# Side-chain swaps in a nanobody directed at NinG

The chosen site on the NinG recombination protein posed a problem of mixed chemistry. Acidic, basic and nonpolar side chains lay close together on its loops, helices and strands, so a binder had to accommodate both kinds of charge alongside greasy surface. All structures were computed, and every verdict on binding came from a prediction rather than a measurement.

Target sequence: MISGTRLIQLNALIQAGKSHDFYSWPEWDKLRREVLKLDNYECQRCKGMCRYRRAAIVHHVKHLRDRPDLALSVYDGDDRQLVSVCKRCHEELHPESQRQFKKNRAPLTLERWD

Starting nanobody: QLQLVESGGGLVQAGGSLRLSCTASGRTFRMGWFRQGPGKEREFVASISSDGGDTYYADSVKGRFTISRDNAKNTLYLQMNSLKSEDTAVYYCAKAYAIHFGPETIVIAADGVWGKGTRVTVSS

Co-folded model of the target and the binder:
């Protein structure tokens, strides 16, 4: 769960158009690794469709801009907020982010790292 | 520790009905029914939120199966109507999570804790 101090900092990053800096936070790196382990390094969307694919990214179901209070939360009630997904599923979940600059360069954000 | 006991399975003719029960010790969670047919992988059937207010069903069972719960008894139910031979499986209850991928919702079993299940055989 995000601390009050960190939530203020995240809101400031979002307002400045620098929300990508959140993914460099030590708290994010630690939580991302915990979520991958929780999900057994499997894409949860593929698993729900009875398919196996290795997870590459930990995805925020509700985006940082919409719910910054859930930025460091695995759950939103009975639902998952942070979920491990493969690269293909992540791209399908972000159709508005179809720009190729991330495809031409491997994403350098901690969401890729494990 | 979560303990799960399924019951109510049996042999039934196609078109018939069965009601499955699951007692789940411990805290109130989203719960789901899952099934594994002969030679198939385990698949999602239905889920219900911790307060009973939000349900989700696999397309193959919509309109025929109804999930419910009685939190005072720590009991989860699956009412299965209009049974088909394709419904033949071992049925398991489990703690579940819903994951919302835009308009798409996926329900997965949590923690990998499974009971022995209850066998449902639908004869033609």

Residues were numbered sequentially along each chain, without an antibody scheme. Each round swapped nanobody residues in the reference, meaning the best design up to that point.

## Round 1

Y97N, E104S and I106L were made together. Binder Tyr97 had rested against target Tyr75 and Arg80, Glu104 had paired with target Arg45, and Ile106 had touched target Gly48. The variant was a poorer predicted binder. In a shifted pose, Asn97 hydrogen-bonded to Tyr75 and still met Arg80, but Ser104 and Leu106 found no lasting partners. The new bonding apparently did not repay the losses.

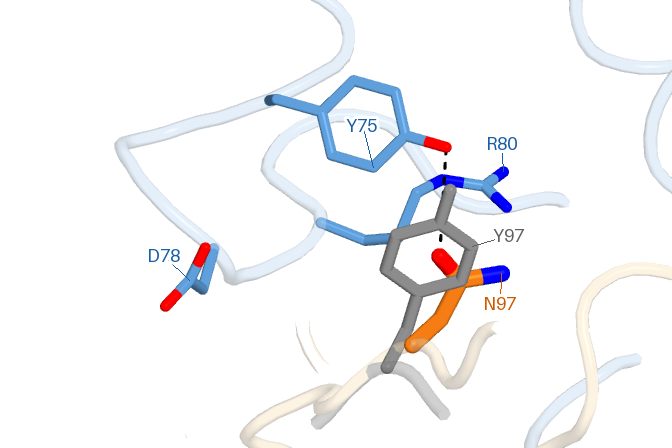
Y97N is shown near target Tyr75, Asp78 and Arg80, with the old side chain gray, the new one orange and target residues blue. In every panel, a dashed line is a polar contact in that particular model; a bond that most other predictions lack is treated as absent in the text.

## Round 2

S50R, A98V and E104D altered residues that had, respectively, hydrogen-bonded to target Asp78, bonded backbone to backbone with Arg80 and salt-bridged Arg45. The predicted effect was negative. Arg50 gained a salt bridge to Asp78, Val98 touched target Asp79, and Asp104 kept its bridge. However, binder Tyr97, Ile99 and Phe101 each lost some packing, which may have outweighed the gains.

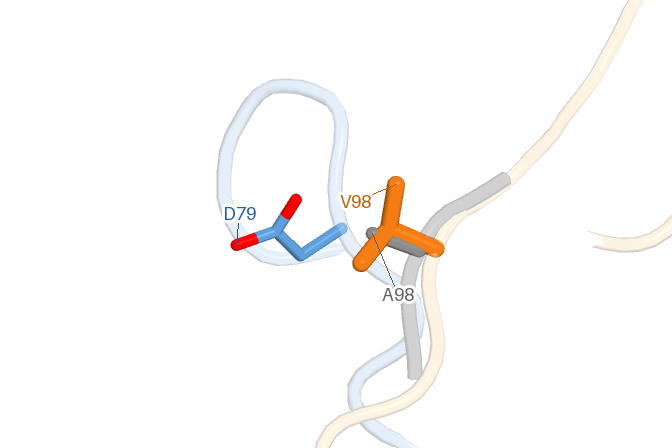
A98V is shown beside target Asp79.

## Round 3

This round combined R30F, S50G and F101P. Arg30 had engaged target Asp78 and Asp79, Ser50 had bonded to Asp78, and Phe101 had lain against target Arg45, Val83, Val85 and Leu93. The variant scored far below the reference. No reliable pose emerged, so contacts could not show which swap mattered most.

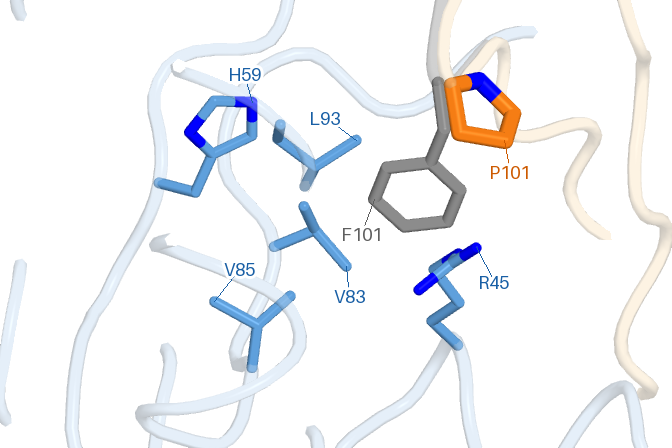
F101P is overlaid on the reference pose, with target Arg45, His59, Val83, Val85 and Leu93.

## Round 4

F101Q alone replaced the ring that had covered that largely nonpolar target patch. It was predicted to be very harmful. Gln101 hydrogen-bonded to target His59 but retained only Leu93 among the former partners. A polar amide was probably a poor substitute for a broad hydrophobic face.

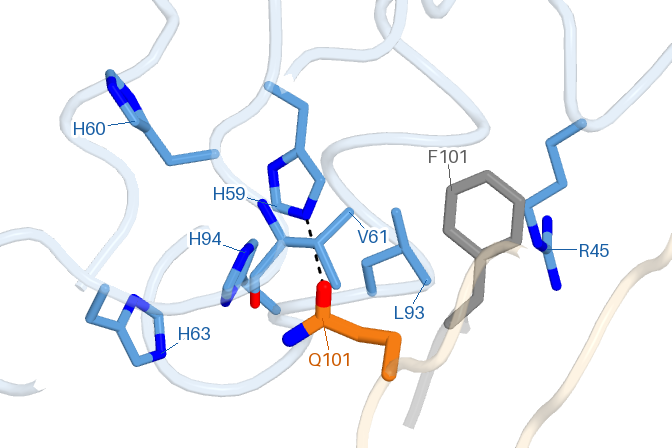
F101Q is shown among target residues including Arg45, His59 and Leu93.

## Round 5

S50Y, I99D and I106Y changed the serine bonded to target Asp78, the isoleucine against target Arg80 and Val83, and the isoleucine on target Gly48. The result was expected to be a much weaker binder. It could not be placed with confidence. A carboxylate beside nonpolar Val83 may have been costly, although that swap was not isolated.

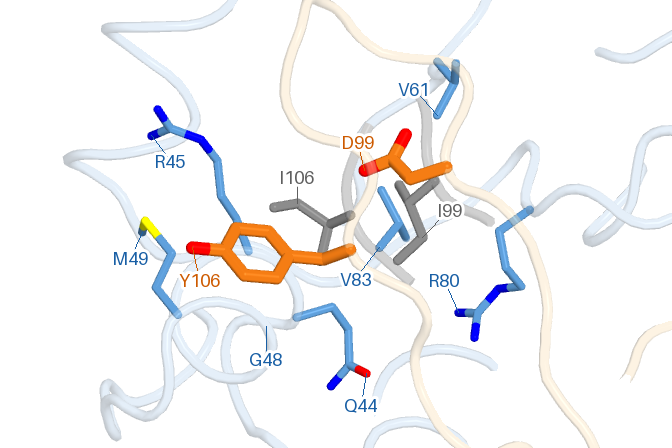
I99D and I106Y are overlaid on the reference pose, near target Gly48, Arg80 and Val83.

## Round 6

Next came R30N, F101D and I108Q. Arg30 had salt-bridged target Asp79, Phe101 had covered the nonpolar patch, and Ile108 had grazed target Gln44. The predicted effect was strongly negative, and the pose was uncertain. Charge at position 101 was a plausible cause, given the response to glutamine there.

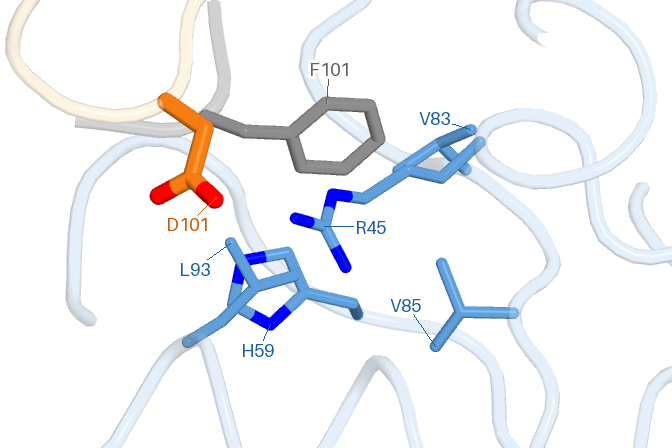
F101D is overlaid on the reference pose, with target Arg45, His59, Val83, Val85 and Leu93.

## Round 7

S50G removed a hydroxyl that had hydrogen-bonded to target Asp78. This design scored below the reference. Gly50 kept only the backbone bond, suggesting that the serine side chain contributed, although packing also changed elsewhere.

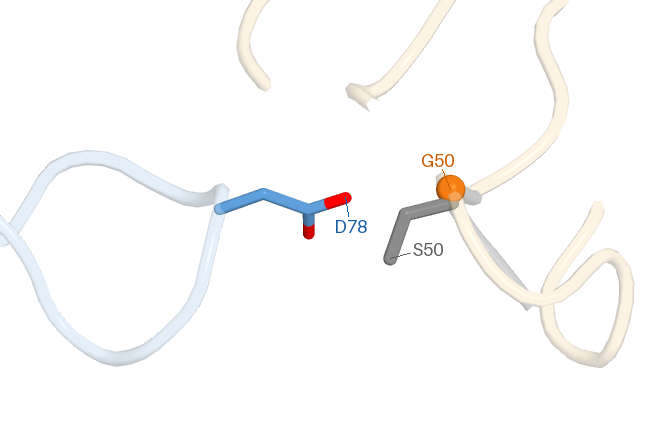
S50G is shown beside target Asp78.

## Round 8

S50Y, Y97L and I108L replaced residues that had bonded to target Asp78, leaned on Tyr75 and Arg80, and brushed Gln44, respectively. The variant was a far poorer predicted binder. Leu108 settled against target Gln44 and Lys47, but Tyr50 scarcely reached Asp78 and Leu97 retained only Arg80. The losses at positions 50 and 97 seemed the likelier causes.

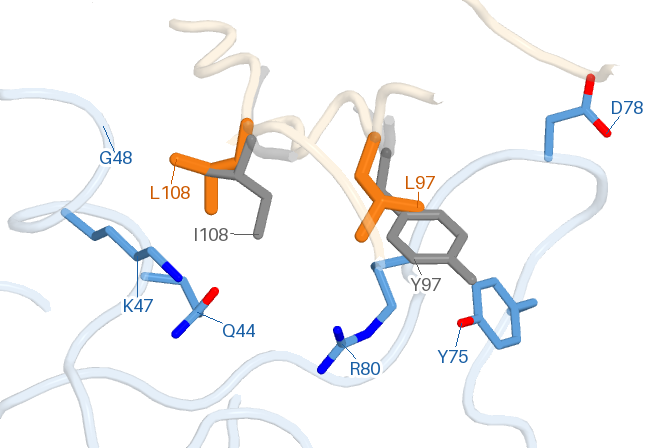
Y97L and I108L are shown near target Gln44, Lys47, Tyr75 and Arg80.

## Round 9

T28N, at a position without a steady partner, accompanied S50R and A98V, at positions bonded to target Asp78 and Arg80. The combination was predicted to be harmful. Asn28 remained unengaged, while Arg50 again bridged to Asp78 and Val98 met target Asp79. The packing losses of round 2 recurred, implicating the shared pair without separating its members.

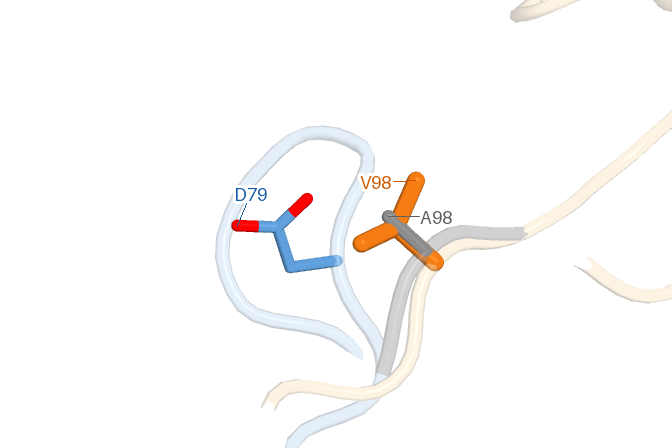
A98V is shown next to target Asp79.

## Round 10

R30M, A98R and E104K redistributed charge. Arg30 and Glu104 had salt-bridged target Asp79 and Arg45, respectively, while Ala98 had bonded to the backbone of target Arg80. The variant was a better predicted binder and became the reference.

Arg98 kept that backbone bond, added another to target Asp78 and took over the bridge to Asp79. Met30 still touched Asp78, Lys104 had no stable partner, and binder Ile108 gained packing on target Lys47 and Gly48. Closer engagement of the acidic loop plausibly helped, but no single swap could be credited.

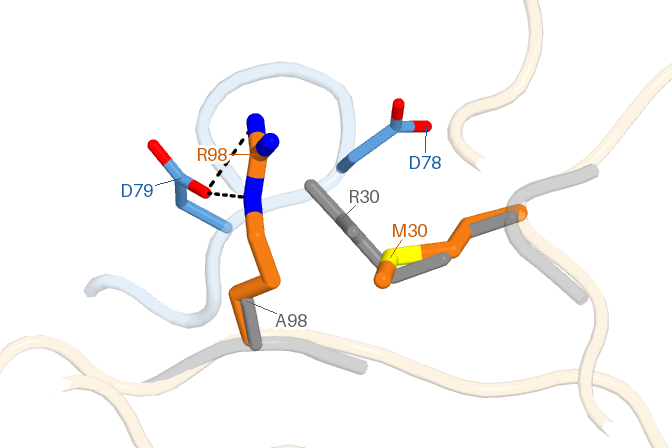
A98R and R30M are shown with target Asp78 and Asp79.

## Round 11

S49K lengthened a side chain that had only skimmed target Asp78. A weaker binder was predicted. Lys49 lay against Asp78 without forming a salt bridge, so its charge may have been partly buried without compensation.

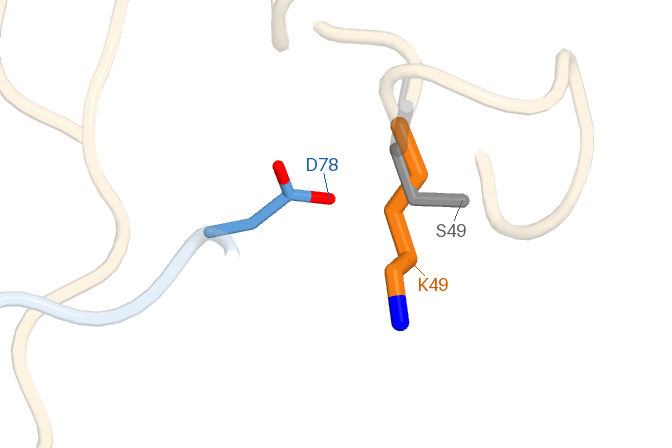
S49K is shown beside target Asp78.

## Round 12

F101L replaced the ring that now contacted target Arg45, Val85 and Leu93. The design scored below the reference. It adopted a different pose, in which Leu101 met only Arg45, through packing and a backbone hydrogen bond. Hydrophobicity without a broad ring appeared insufficient.

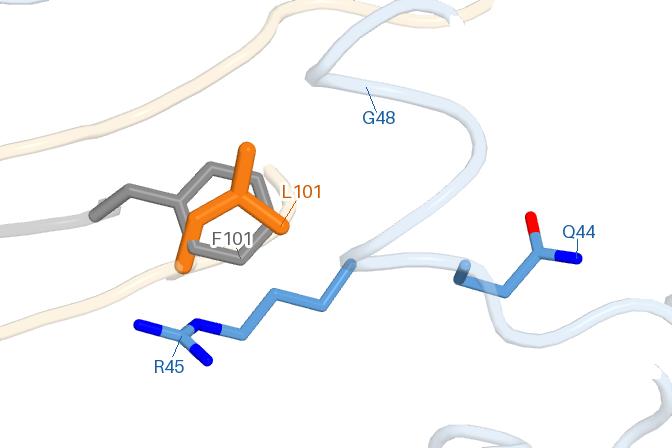
F101L is shown with target Gln44, Arg45 and Gly48, the old binder overlaid on the new pose.

## Round 13

R98V, H100R and G112D were combined. Arg98 had salt-bridged target Asp79, His100 had hydrogen-bonded to it, and Gly112 had lacked a regular partner. The predicted effect was negative. In a shifted pose, Val98 kept both backbone bonds, Arg100 assumed the bridge, and Asp112 grazed target Leu38. A bridge from position 100 perhaps could not replace one from 98, though Asp112 may also have contributed.

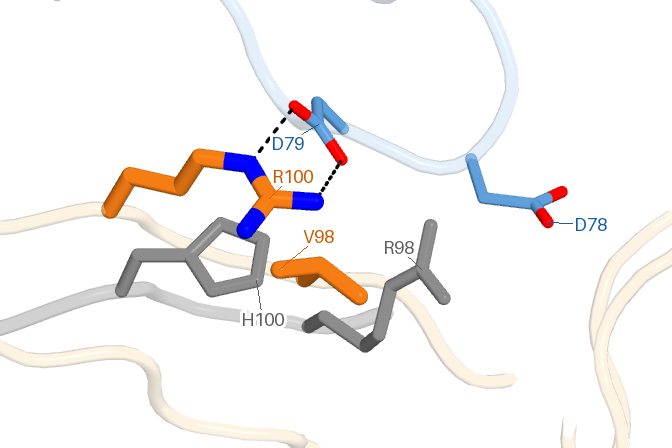
R98V and H100R are shown with target Asp78 and Asp79, the old binder overlaid on the new pose.

## Round 14

H100K exchanged the histidine that had touched and hydrogen-bonded to target Asp79. The swap was predicted to be harmless but offered no gain, and was not kept. Lys100 formed a salt bridge with Asp79 while binder Phe101 lost target Val85, changes that may have cancelled.

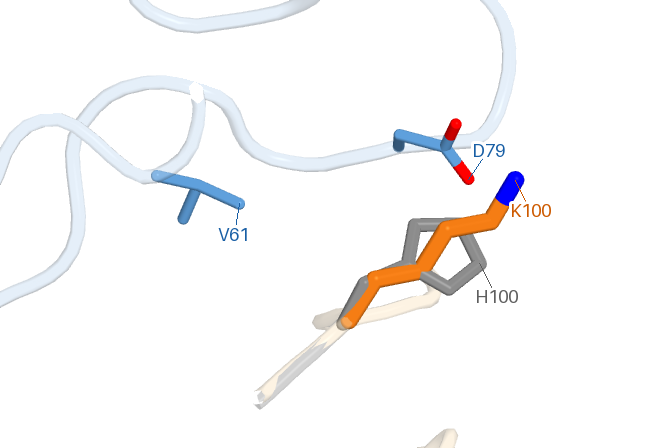
H100K is shown with target Val61 and Asp79.

## Round 15

F101W enlarged the ring lying on target Arg45, Val85 and Leu93. The variant scored about level with the reference, which was retained. The pose shifted, and Trp101 kept those partners while adding target His59 and Cys89. The patch seemed to accept a larger aromatic group without rewarding it.

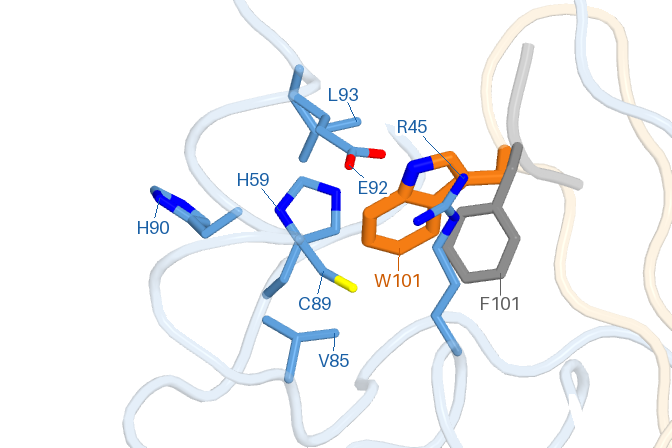
F101W is shown near target Arg45, His59, Val85, Cys89 and Leu93, the old binder overlaid on the new pose.

## Round 16

S49N, Y97L and F101Y came together. Ser49 had skimmed target Asp78, Tyr97 had hydrogen-bonded to target Gln44 and Arg80, and Phe101 had occupied the nonpolar patch. This design was expected to be a far weaker binder. No dependable pose was available to explain why. Losing Tyr97 and bringing a hydroxyl into the patch were both possible causes.

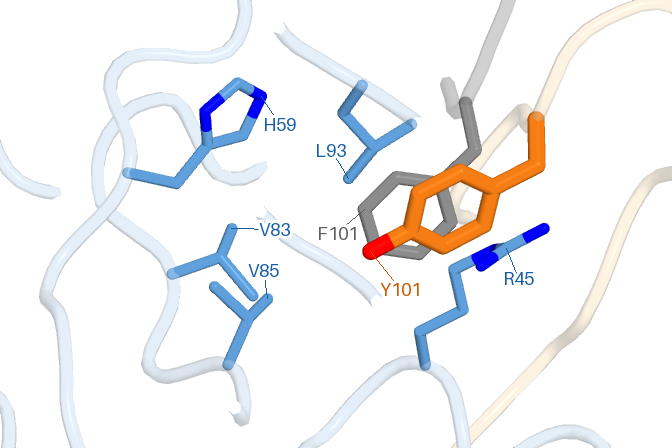
F101Y is overlaid on the reference pose, with target Arg45, His59, Val83, Val85 and Leu93.

## Round 17

I108L moved the branch point of a side chain resting on target Gln44, Lys47 and Gly48. The swap was predicted to be helpful and was kept. Leu108 retained Gln44 and Lys47. Binder Tyr97 regained target Tyr75 but lost its hydrogen bond to target Arg80, against which binder Ile99 packed once more. The benefit may therefore have been indirect.

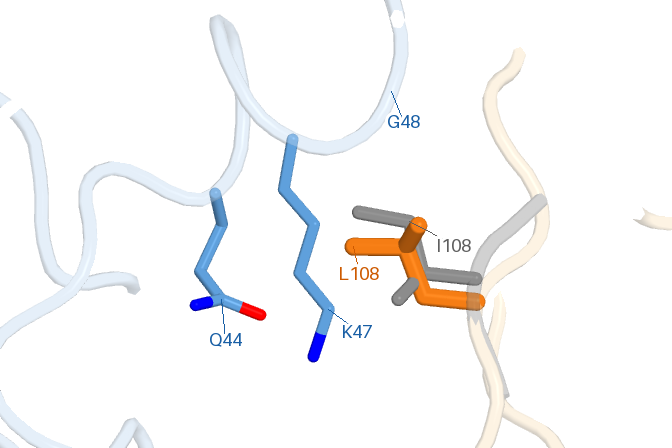
I108L is shown with target Gln44, Lys47 and Gly48.

## The resulting design

The best design overall carried R30M, A98R, E104K and I108L. It was a better predicted binder than the starting nanobody, with a confidently modelled interface.

Final sequence: QLQLVESGGGLVQAGGSLRLSCTASGRTFMMGWFRQGPGKEREFVASISSDGGDTYYADSVKGRFTISRDNAKNTLYLQMNSLKSEDTAVYYCAKAYRIHFGPKTIVLAADGVWGKGTRVTVSS

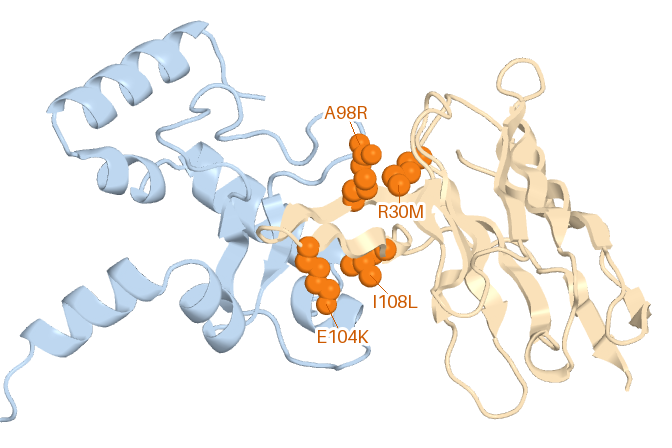
The final complex is shown with the target pale blue, the binder pale orange and side chains differing from the start as orange spheres.

## What the predictions favored

The clearest preference was for phenylalanine or tryptophan at binder position 101, against target Arg45, Val85 and Leu93. At the target's acidic loop, the favored arrangement used Ser50 to hydrogen-bond to Asp78, Arg98 to combine backbone pairing with a bridge to Asp79, and histidine or lysine at position 100. Leucine was preferred to isoleucine at position 108, beside target Gln44 and Lys47. Binder Tyr97 and Ile99 packed around target Arg80, although they, like Arg98, were varied only in combinations. The salt bridge from position 104 appeared dispensable.

The predictions disfavored polar or smaller nonaromatic residues at 101, glycine at 50 and lysine at 49, as well as every combination that enlarged Ser50 or replaced Tyr97 or Ile99. An added salt bridge or hydrogen bond did not by itself improve predicted binding, particularly when existing packing was lost.